The nanobody covered a surface of helices, strands and loops on a DUF3850 domain-containing protein from Listeria booriae, where hydrophobic side chains lay among polar and charged ones. All structures and binding outcomes described here were computational predictions, and none was measured.

Target sequence: MNLLERERQMMTYFLKNQTPLEITYRYFPTSSSSYKERQRMKCNDSIGAANFHMLKIAPEHFADIVHHNKRFETRINDRHFKLWDYLLLQEWENGKFTSNFLLVQINFISSAMQRENHVCMGFTFVN

Starting nanobody: QVQLVESGGGLVQPGRSLRLSCAASGYDIRFNISAWYRQAPGKQRELVASILFDGRTYYADSVKGRFTISRDNGKNTVYLQMNSLKPEDTAVYYCNVGPGRYWGQGTQVTVSS

Predicted structure:
């Protein structure tokens, strides 16, 4: 699947799953599929606007989340992950993104007993 | 709103086949992961099979080679073909669309000699 088709699929997923429009348009600024709805939604930057992180995930870890109740990821904290941020976990295999992804929201974050500059992020699925 | 309607369960003899269907309305199944779970009496609900966005499938070891998950995007329906049924396949089978999001009511499958 090419990058443009992947972006369209993710945009459709975000809209169908009612991802906040501000987050959606941050990653797809050229897509204005609902101008009036975008104007209707206001986001106050001073009241904890959640960041959105696009991450690669290996197929075995993707399957662990889908099939074996894994609800966490350990990563280098090079993106300043924060509580309530969103993670778009994109399956990455053999140098390519597949069509598979999950949208999750960080509901726990800790550096306890982690390697330096690493965090463990617990999450839940976005509904 | 979103509804998942399951059908195809029943009582069958060992070695026979059943096909479960899950018709979705109010949601396009192409935009999430679809799965079948089952729960036998006194046991926890367990994943049986799932089908991803690109059509890749996953199966529990206990059903590999016997069960096949599929979907028909035109009918907005997810299927579970269950072949070579065994008494240990007896359970209530649940359709799931979206991990942890939408669930059907369940359909009973009973395999008895």

Residues were numbered sequentially along each chain, without an antibody numbering scheme. Each variant was made from the best design so far, termed the working design, and compared with it. Mutated residues always belonged to the nanobody, and their contact partners to the target.

P99G removed a CDR3 proline that rested against the target's Phe125. The substitution was predicted to reduce affinity severely, and no reliable complex emerged. Glycine probably left too little hydrophobic surface for Phe125 and may also have loosened the loop.

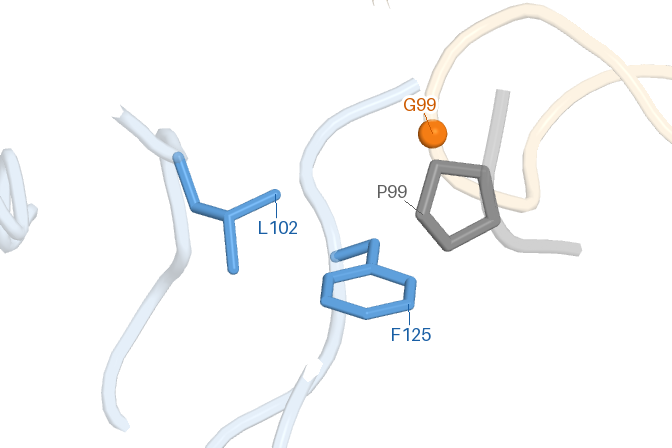
P99G beside target Leu102 and Phe125, with the old side chain in gray, the new one in orange and target residues in blue. Each close-up shows one of several predicted models, with close polar atoms joined by dashes; a bond that most other predictions lack is treated as absent in the text.

F31Y+F53Q replaced Phe31 in CDR1, which touched Thr12, and Phe53 in CDR2, which lay against Tyr13, Ser99, Asn100 and Phe101. This variant was a stronger predicted binder and became the working design. Tyr31 reached Gln9 as well as Thr12, while Gln53 kept the backbone hydrogen bond to Asn100 and added a bond to the backbone of Phe101. An amide could satisfy a backbone group as a phenyl ring could not, although the two mutations were not separated here.

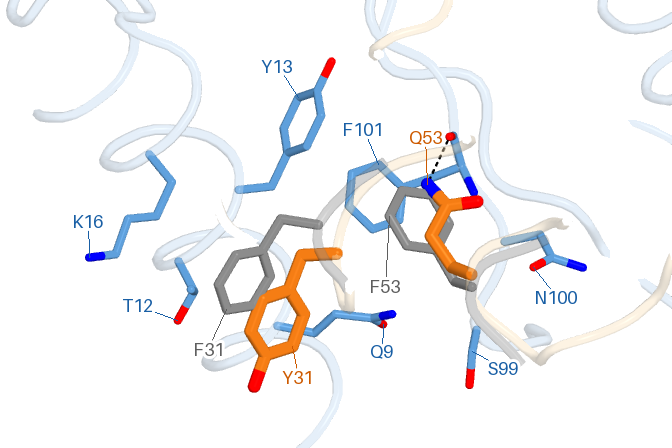
F31Y+F53Q near target Gln9, Thr12, Tyr13, Asn100 and Phe101.

D28T+S50T+Y58E+P99D altered the contacts of Asp28 with Lys16, Ser50 with His67, Tyr58 with His67 and His68, and Pro99 with Leu102 and Phe125. With these mutations, the modelled association deteriorated sharply, leaving the binding mode uncertain. A carboxylate facing hydrophobic Leu102 and Phe125 was one plausible cause among several.

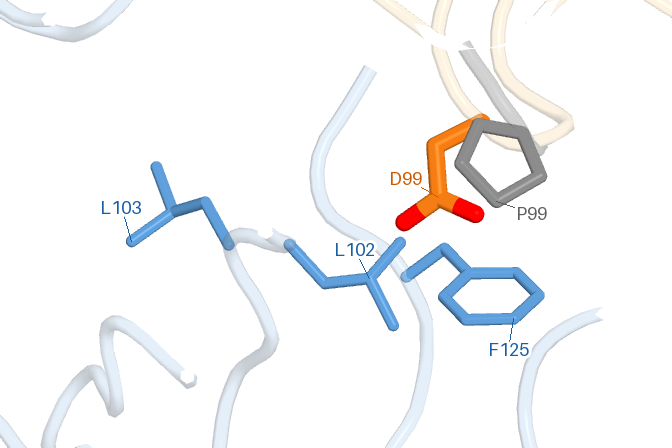
P99D overlaid on the earlier pose, near target Leu102, Leu103 and Phe125.

I33Y+Y58L+G100N+R101Y changed Ile33, which nestled against Phe62, Val66 and Leu102, together with Tyr58 at the histidines, Gly100 at the edge of Phe125 and Arg101 against Asn127. In the prediction, the variant seemed to bind far less strongly, and it could not be placed with confidence. Tyrosine may have been too large for the space around Ile33, but no mutation was tested alone.

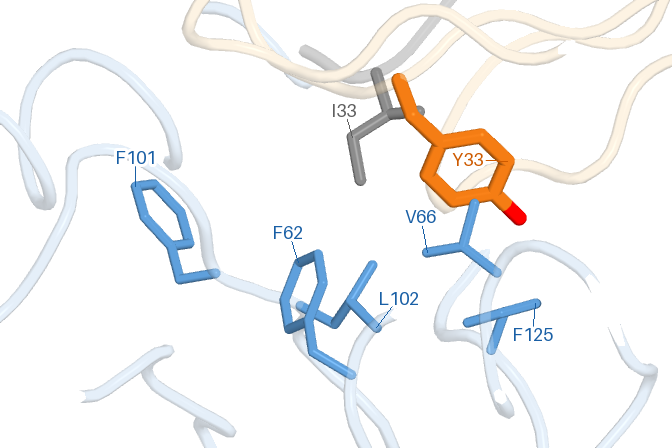
I33Y among target Phe62, Val66, Leu102 and Phe125.

L52G deleted a CDR2 side chain that touched Phe62 and Asn100. It was expected to weaken binding greatly and gave no dependable pose. The leucine probably filled space between these target residues and steadied its own loop.

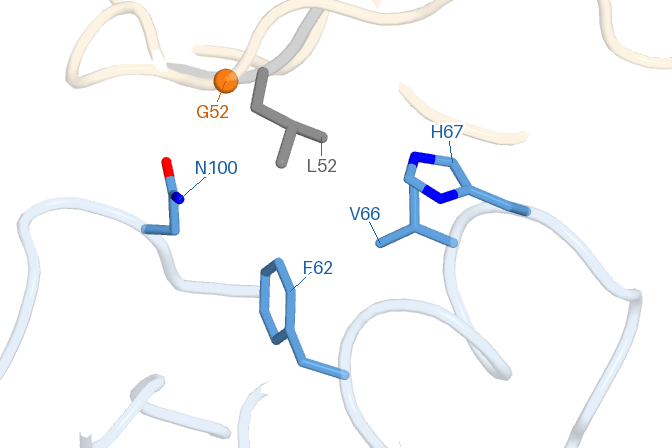
L52G near target Phe62, Val66, His67 and Asn100.

Y31F+Q53N removed the hydroxyl of Tyr31, near Gln9 and Thr12, and shortened Gln53, which bonded to Asn100 and Phe101. Upon these mutations, the modelled complex formed much less readily. Phe31 touched Thr12 and Lys16, and Asn53 bonded to the backbone of Ser99 in place of Phe101, while the neighboring Asp54 lost some of its hold on Asn100. The shorter amide may have lacked the necessary reach.

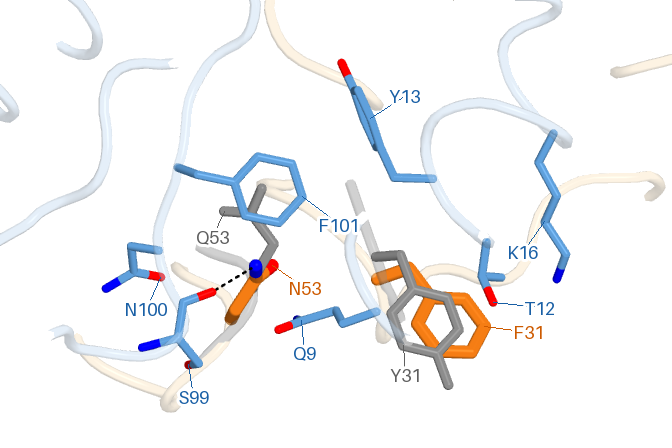
Y31F+Q53N near target Thr12, Lys16, Ser99, Asn100 and Phe101.

Y58V+Y102Q replaced Tyr58, which lay against His67 and His68, and Tyr102, which grazed Gln18 and Asn127. The substitutions reduced predicted affinity. Val58 retained only His67, Gln102 found no steady partner, and nanobody residues 31, 32 and 52 also lost contacts. Valine probably covered the histidines less well than a ring, though Y102Q could have contributed.

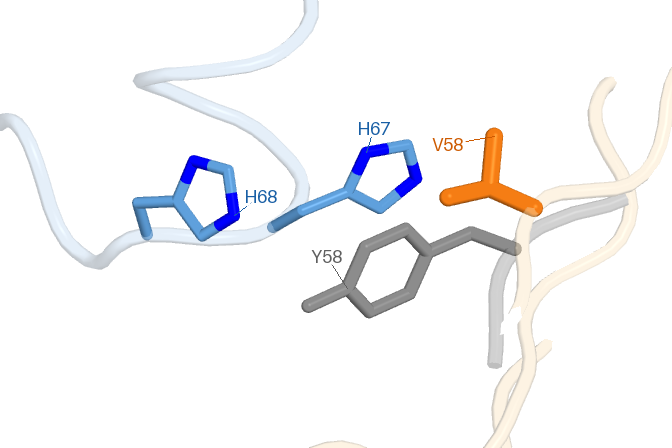
Y58V beside target His67 and His68.

G26L added bulk at a CDR1 position that only brushed Lys16. The variant was about equal to the working design in predicted binding and was not retained. Leu26 remained just as peripheral, which probably explained the tolerance.

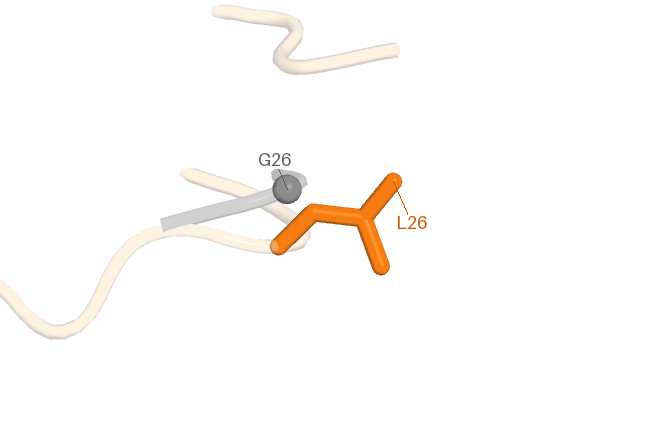
G26L, with no target residue close enough to be drawn.

Y27L+D28G+R56Q+G100M changed Tyr27, marginally near Lys16 and Asn17, Asp28 against Lys16, Arg56 in a salt bridge with Glu91, and Gly100 near Phe125. With this set, the computed association seemed to deteriorate. Leu27 stayed marginal, Gly28 had no lasting contact and Gln56 merely skimmed Asn100, although Met100 settled against Phe125. The lost salt bridge may have outweighed that addition.

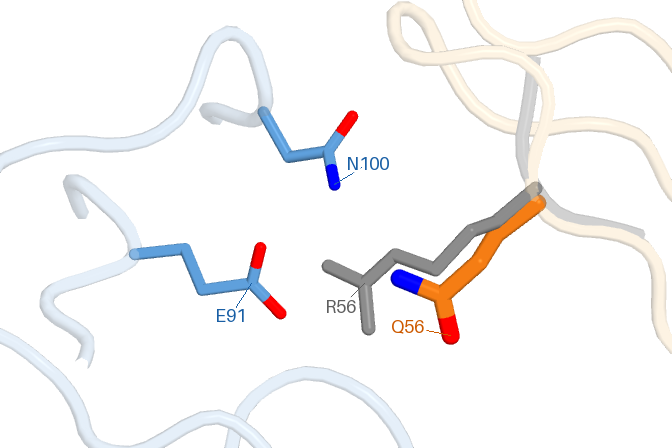
R56Q near target Glu91 and Asn100.

Y27R+S50A+P99D+Y102R replaced the peripheral Tyr27 and Tyr102, along with Ser50, hydrogen-bonded to His67, and Pro99, against Leu102 and Phe125. The variant was predicted to bind far less strongly, with no trustworthy arrangement of the chains. Aspartate again faced a hydrophobic patch and alanine could not supply the serine's bond, but their effects were inseparable.

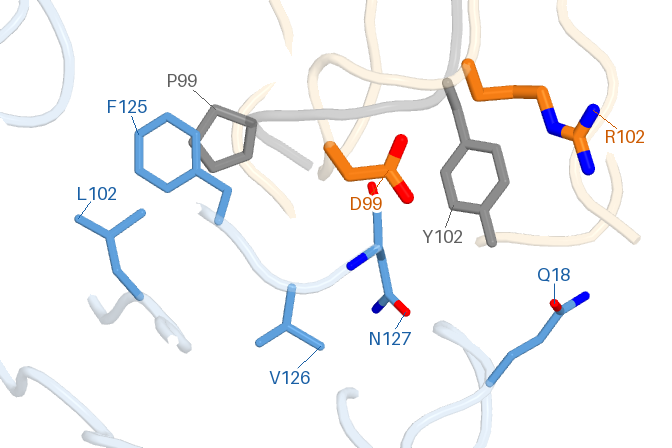
P99D+Y102R overlaid on the earlier pose, near target Gln18, Leu102, Phe125 and Asn127.

D54N neutralized a CDR2 aspartate that hydrogen-bonded to Asn100 but sat close to the similarly charged Glu91. It was expected to improve binding and was carried forward. Asn54 preserved the bonds to Asn100 and added one to the backbone of Thr98. The pose shifted, bringing Gln53 against Phe101 and drawing Tyr31 away from Gln9 and Thr12. Relief of charge repulsion, together with a new hydrogen-bond donor, offered a likely explanation.

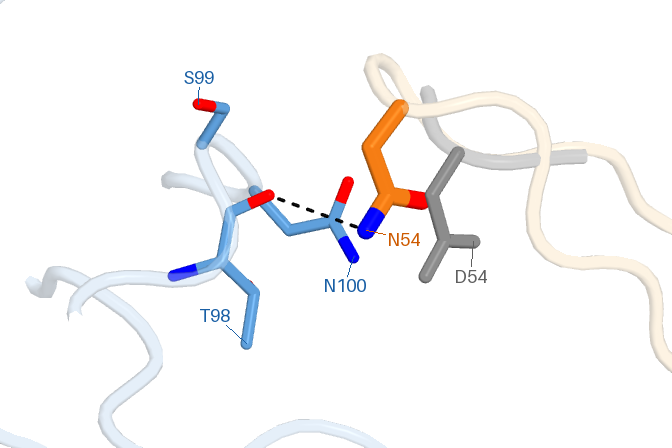
D54N beside target Thr98, Ser99 and Asn100.

Q53F restored the original ring in place of the glutamine that engaged Asn100 and Phe101. Upon this reversion, the predicted complex formed far less readily. The pose moved and Phe53 touched Gln9, Tyr13, Asn100 and Phe101, but the bond to the Phe101 backbone disappeared. This isolated mutation suggested that the polar bond was worth more than broader packing.

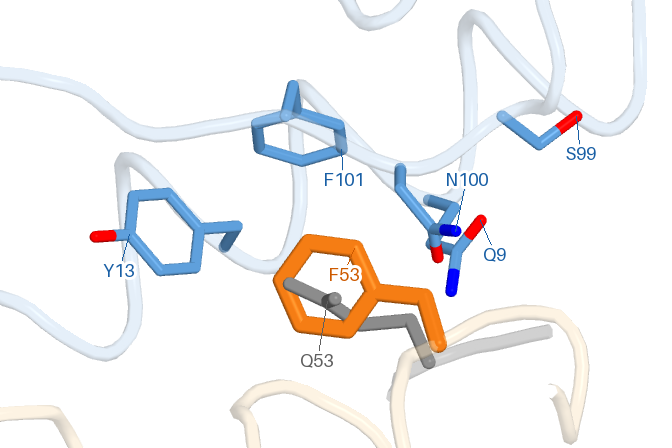
Q53F, with the old binder overlaid on the new pose, near target Gln9, Tyr13, Asn100 and Phe101.

Y27F+S50R+P99V+Y102R replaced two tyrosines that now lacked steady contacts, as well as Ser50, bonded to His67, and Pro99, against Leu102 and Phe125. The substitutions enhanced predicted affinity, yielding a new working design. In a shifted pose, Arg50 kept a bond to His67 while lying along Val66 and His67, and Val99 and Arg101 both met Phe125. Phe27 and Arg102 made only glancing contacts. The longer reach of Arg50 may have helped, but no single mutation could be credited.

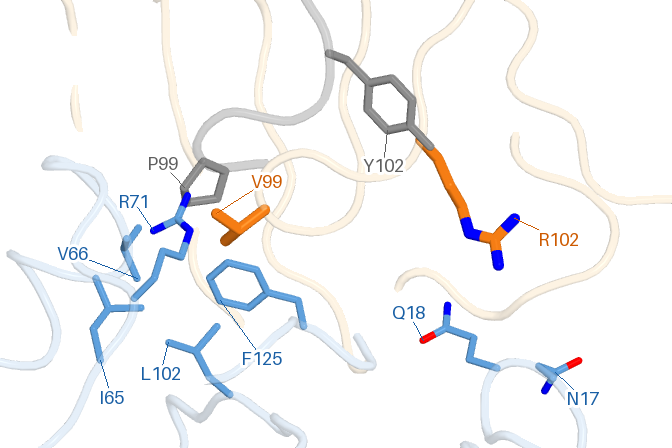
P99V+Y102R near target Gln18, Val66, Leu102 and Phe125.

Y58P removed the aromatic ring resting on His67. This variant was a weaker predicted binder. Pro58 scarcely reached His67, and the nanobody's Arg56 lost a salt bridge with Glu93. Reduced coverage of the histidine was a likely cause, perhaps compounded by backbone distortion.

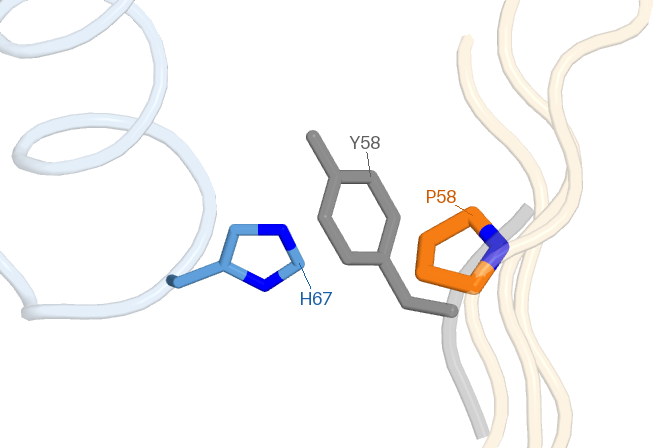
Y58P beside target His67.

Y31F removed the hydroxyl from Tyr31, which by now lay against Tyr13 and Phe101. With this mutation, the modelled association seemed to hold, and the working design was left unchanged. Phe31 kept both contacts and made a backbone hydrogen bond to Asn127, suggesting that the hydroxyl mattered little in this pose.

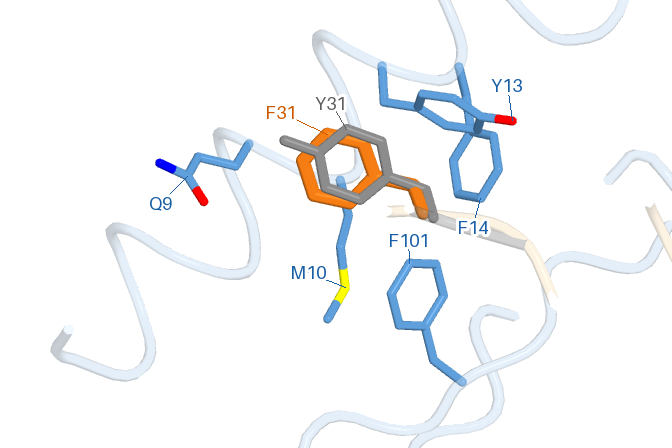
Y31F near target Met10, Tyr13, Phe14 and Phe101.

V99Y enlarged the CDR3 residue facing Phe125. The variant seemed to bind less strongly in the prediction. Tyr99 touched Val66, Leu102 and Phe125 and bonded to the Val66 backbone, but Ile33 lost Phe62 and Val66, and Arg50 lost its bond to His67. The large ring apparently gained its contacts by displacing its neighbors.

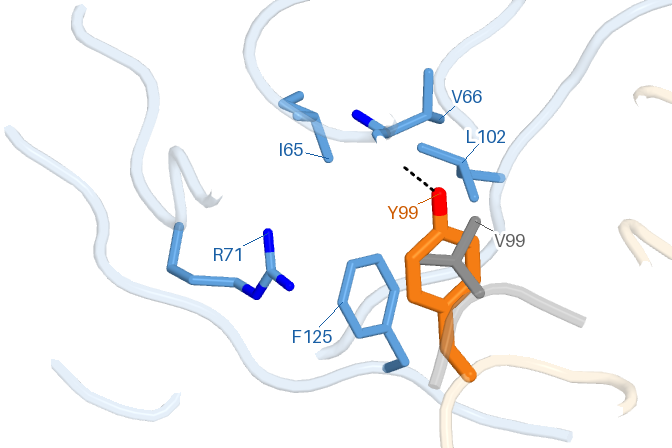
V99Y among target Ile65, Val66, Leu102 and Phe125.

Y31N+L52N+Y58I+R101K changed Tyr31 at Tyr13 and Phe101, Leu52 at Asn100, Tyr58 at His67, and Arg101, which lay against Phe125 and Asn127 and bonded to the Val126 backbone. It was expected to weaken binding drastically, and no credible complex was obtained. Disturbing all three CDRs at once probably removed too much packing.

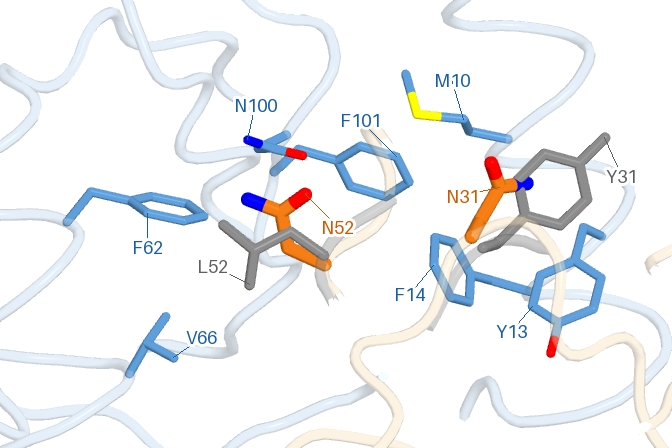
Y31N+L52N overlaid on the earlier pose, near target Tyr13, Phe62, Asn100 and Phe101.

F27Y+Y31F+Q53F+V99P returned four positions to their starting residues, affecting the peripheral Phe27, Tyr31 at Tyr13 and Phe101, Gln53 at Asn100 and Phe101, and Val99 at Phe125. Upon these reversions, the modelled complex formed far less readily and its geometry was unresolved. Q53F was the leading suspect, since it had been costly alone whereas Y31F had been neutral.

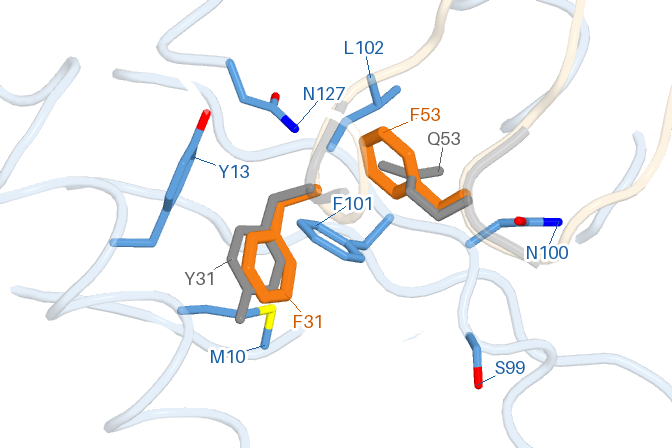
Y31F+Q53F overlaid on the earlier pose, near target Tyr13, Ser99, Asn100 and Phe101.

The best design overall therefore carried Y27F+F31Y+S50R+F53Q+D54N+P99V+Y102R. It had a confidently modelled interface and was predicted to bind far better than the starting nanobody.

Final nanobody: QVQLVESGGGLVQPGRSLRLSCAASGFDIRYNISAWYRQAPGKQRELVARILQNGRTYYADSVKGRFTISRDNGKNTVYLQMNSLKPEDTAVYYCNVGVGRRWGQGTQVTVSS

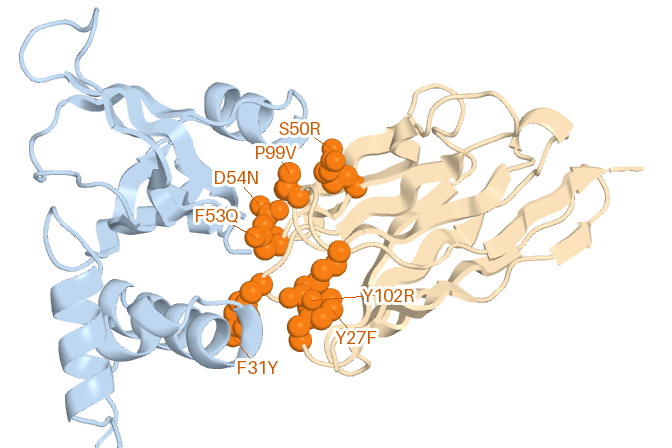
The whole final complex, with the target in pale blue, the binder in pale orange and the side chains that differ from the start as orange spheres.

Against this target, the predictions favored a CDR2 that hydrogen-bonded to the target stretch from Thr98 to Phe101, using glutamine at nanobody position 53 and neutral asparagine at 54. Leu52 supported this contact, and Arg56 paired with target Glu91 and Glu93. Nanobody Ile33, Arg50 and Tyr58 covered the helical surface at Phe62, Val66 and His67, while either tyrosine or phenylalanine served at position 31 against target Tyr13 and Phe101. Target Phe125 was best met by a compact hydrophobic residue at position 99, with Arg101 alongside, although the individual roles of Ile33, Arg50, Arg56 and Arg101 were never isolated.

The predictions disfavored glycine at nanobody positions 52 and 99, phenylalanine at 53, a negative charge at 54, proline at 58 and a bulky ring at 99. Aspartate at 99, asparagine at 53 and the other replacements of Tyr58 also fared poorly, though only in combinations. Additional packing offered no predicted advantage when it came at the expense of established hydrogen bonds.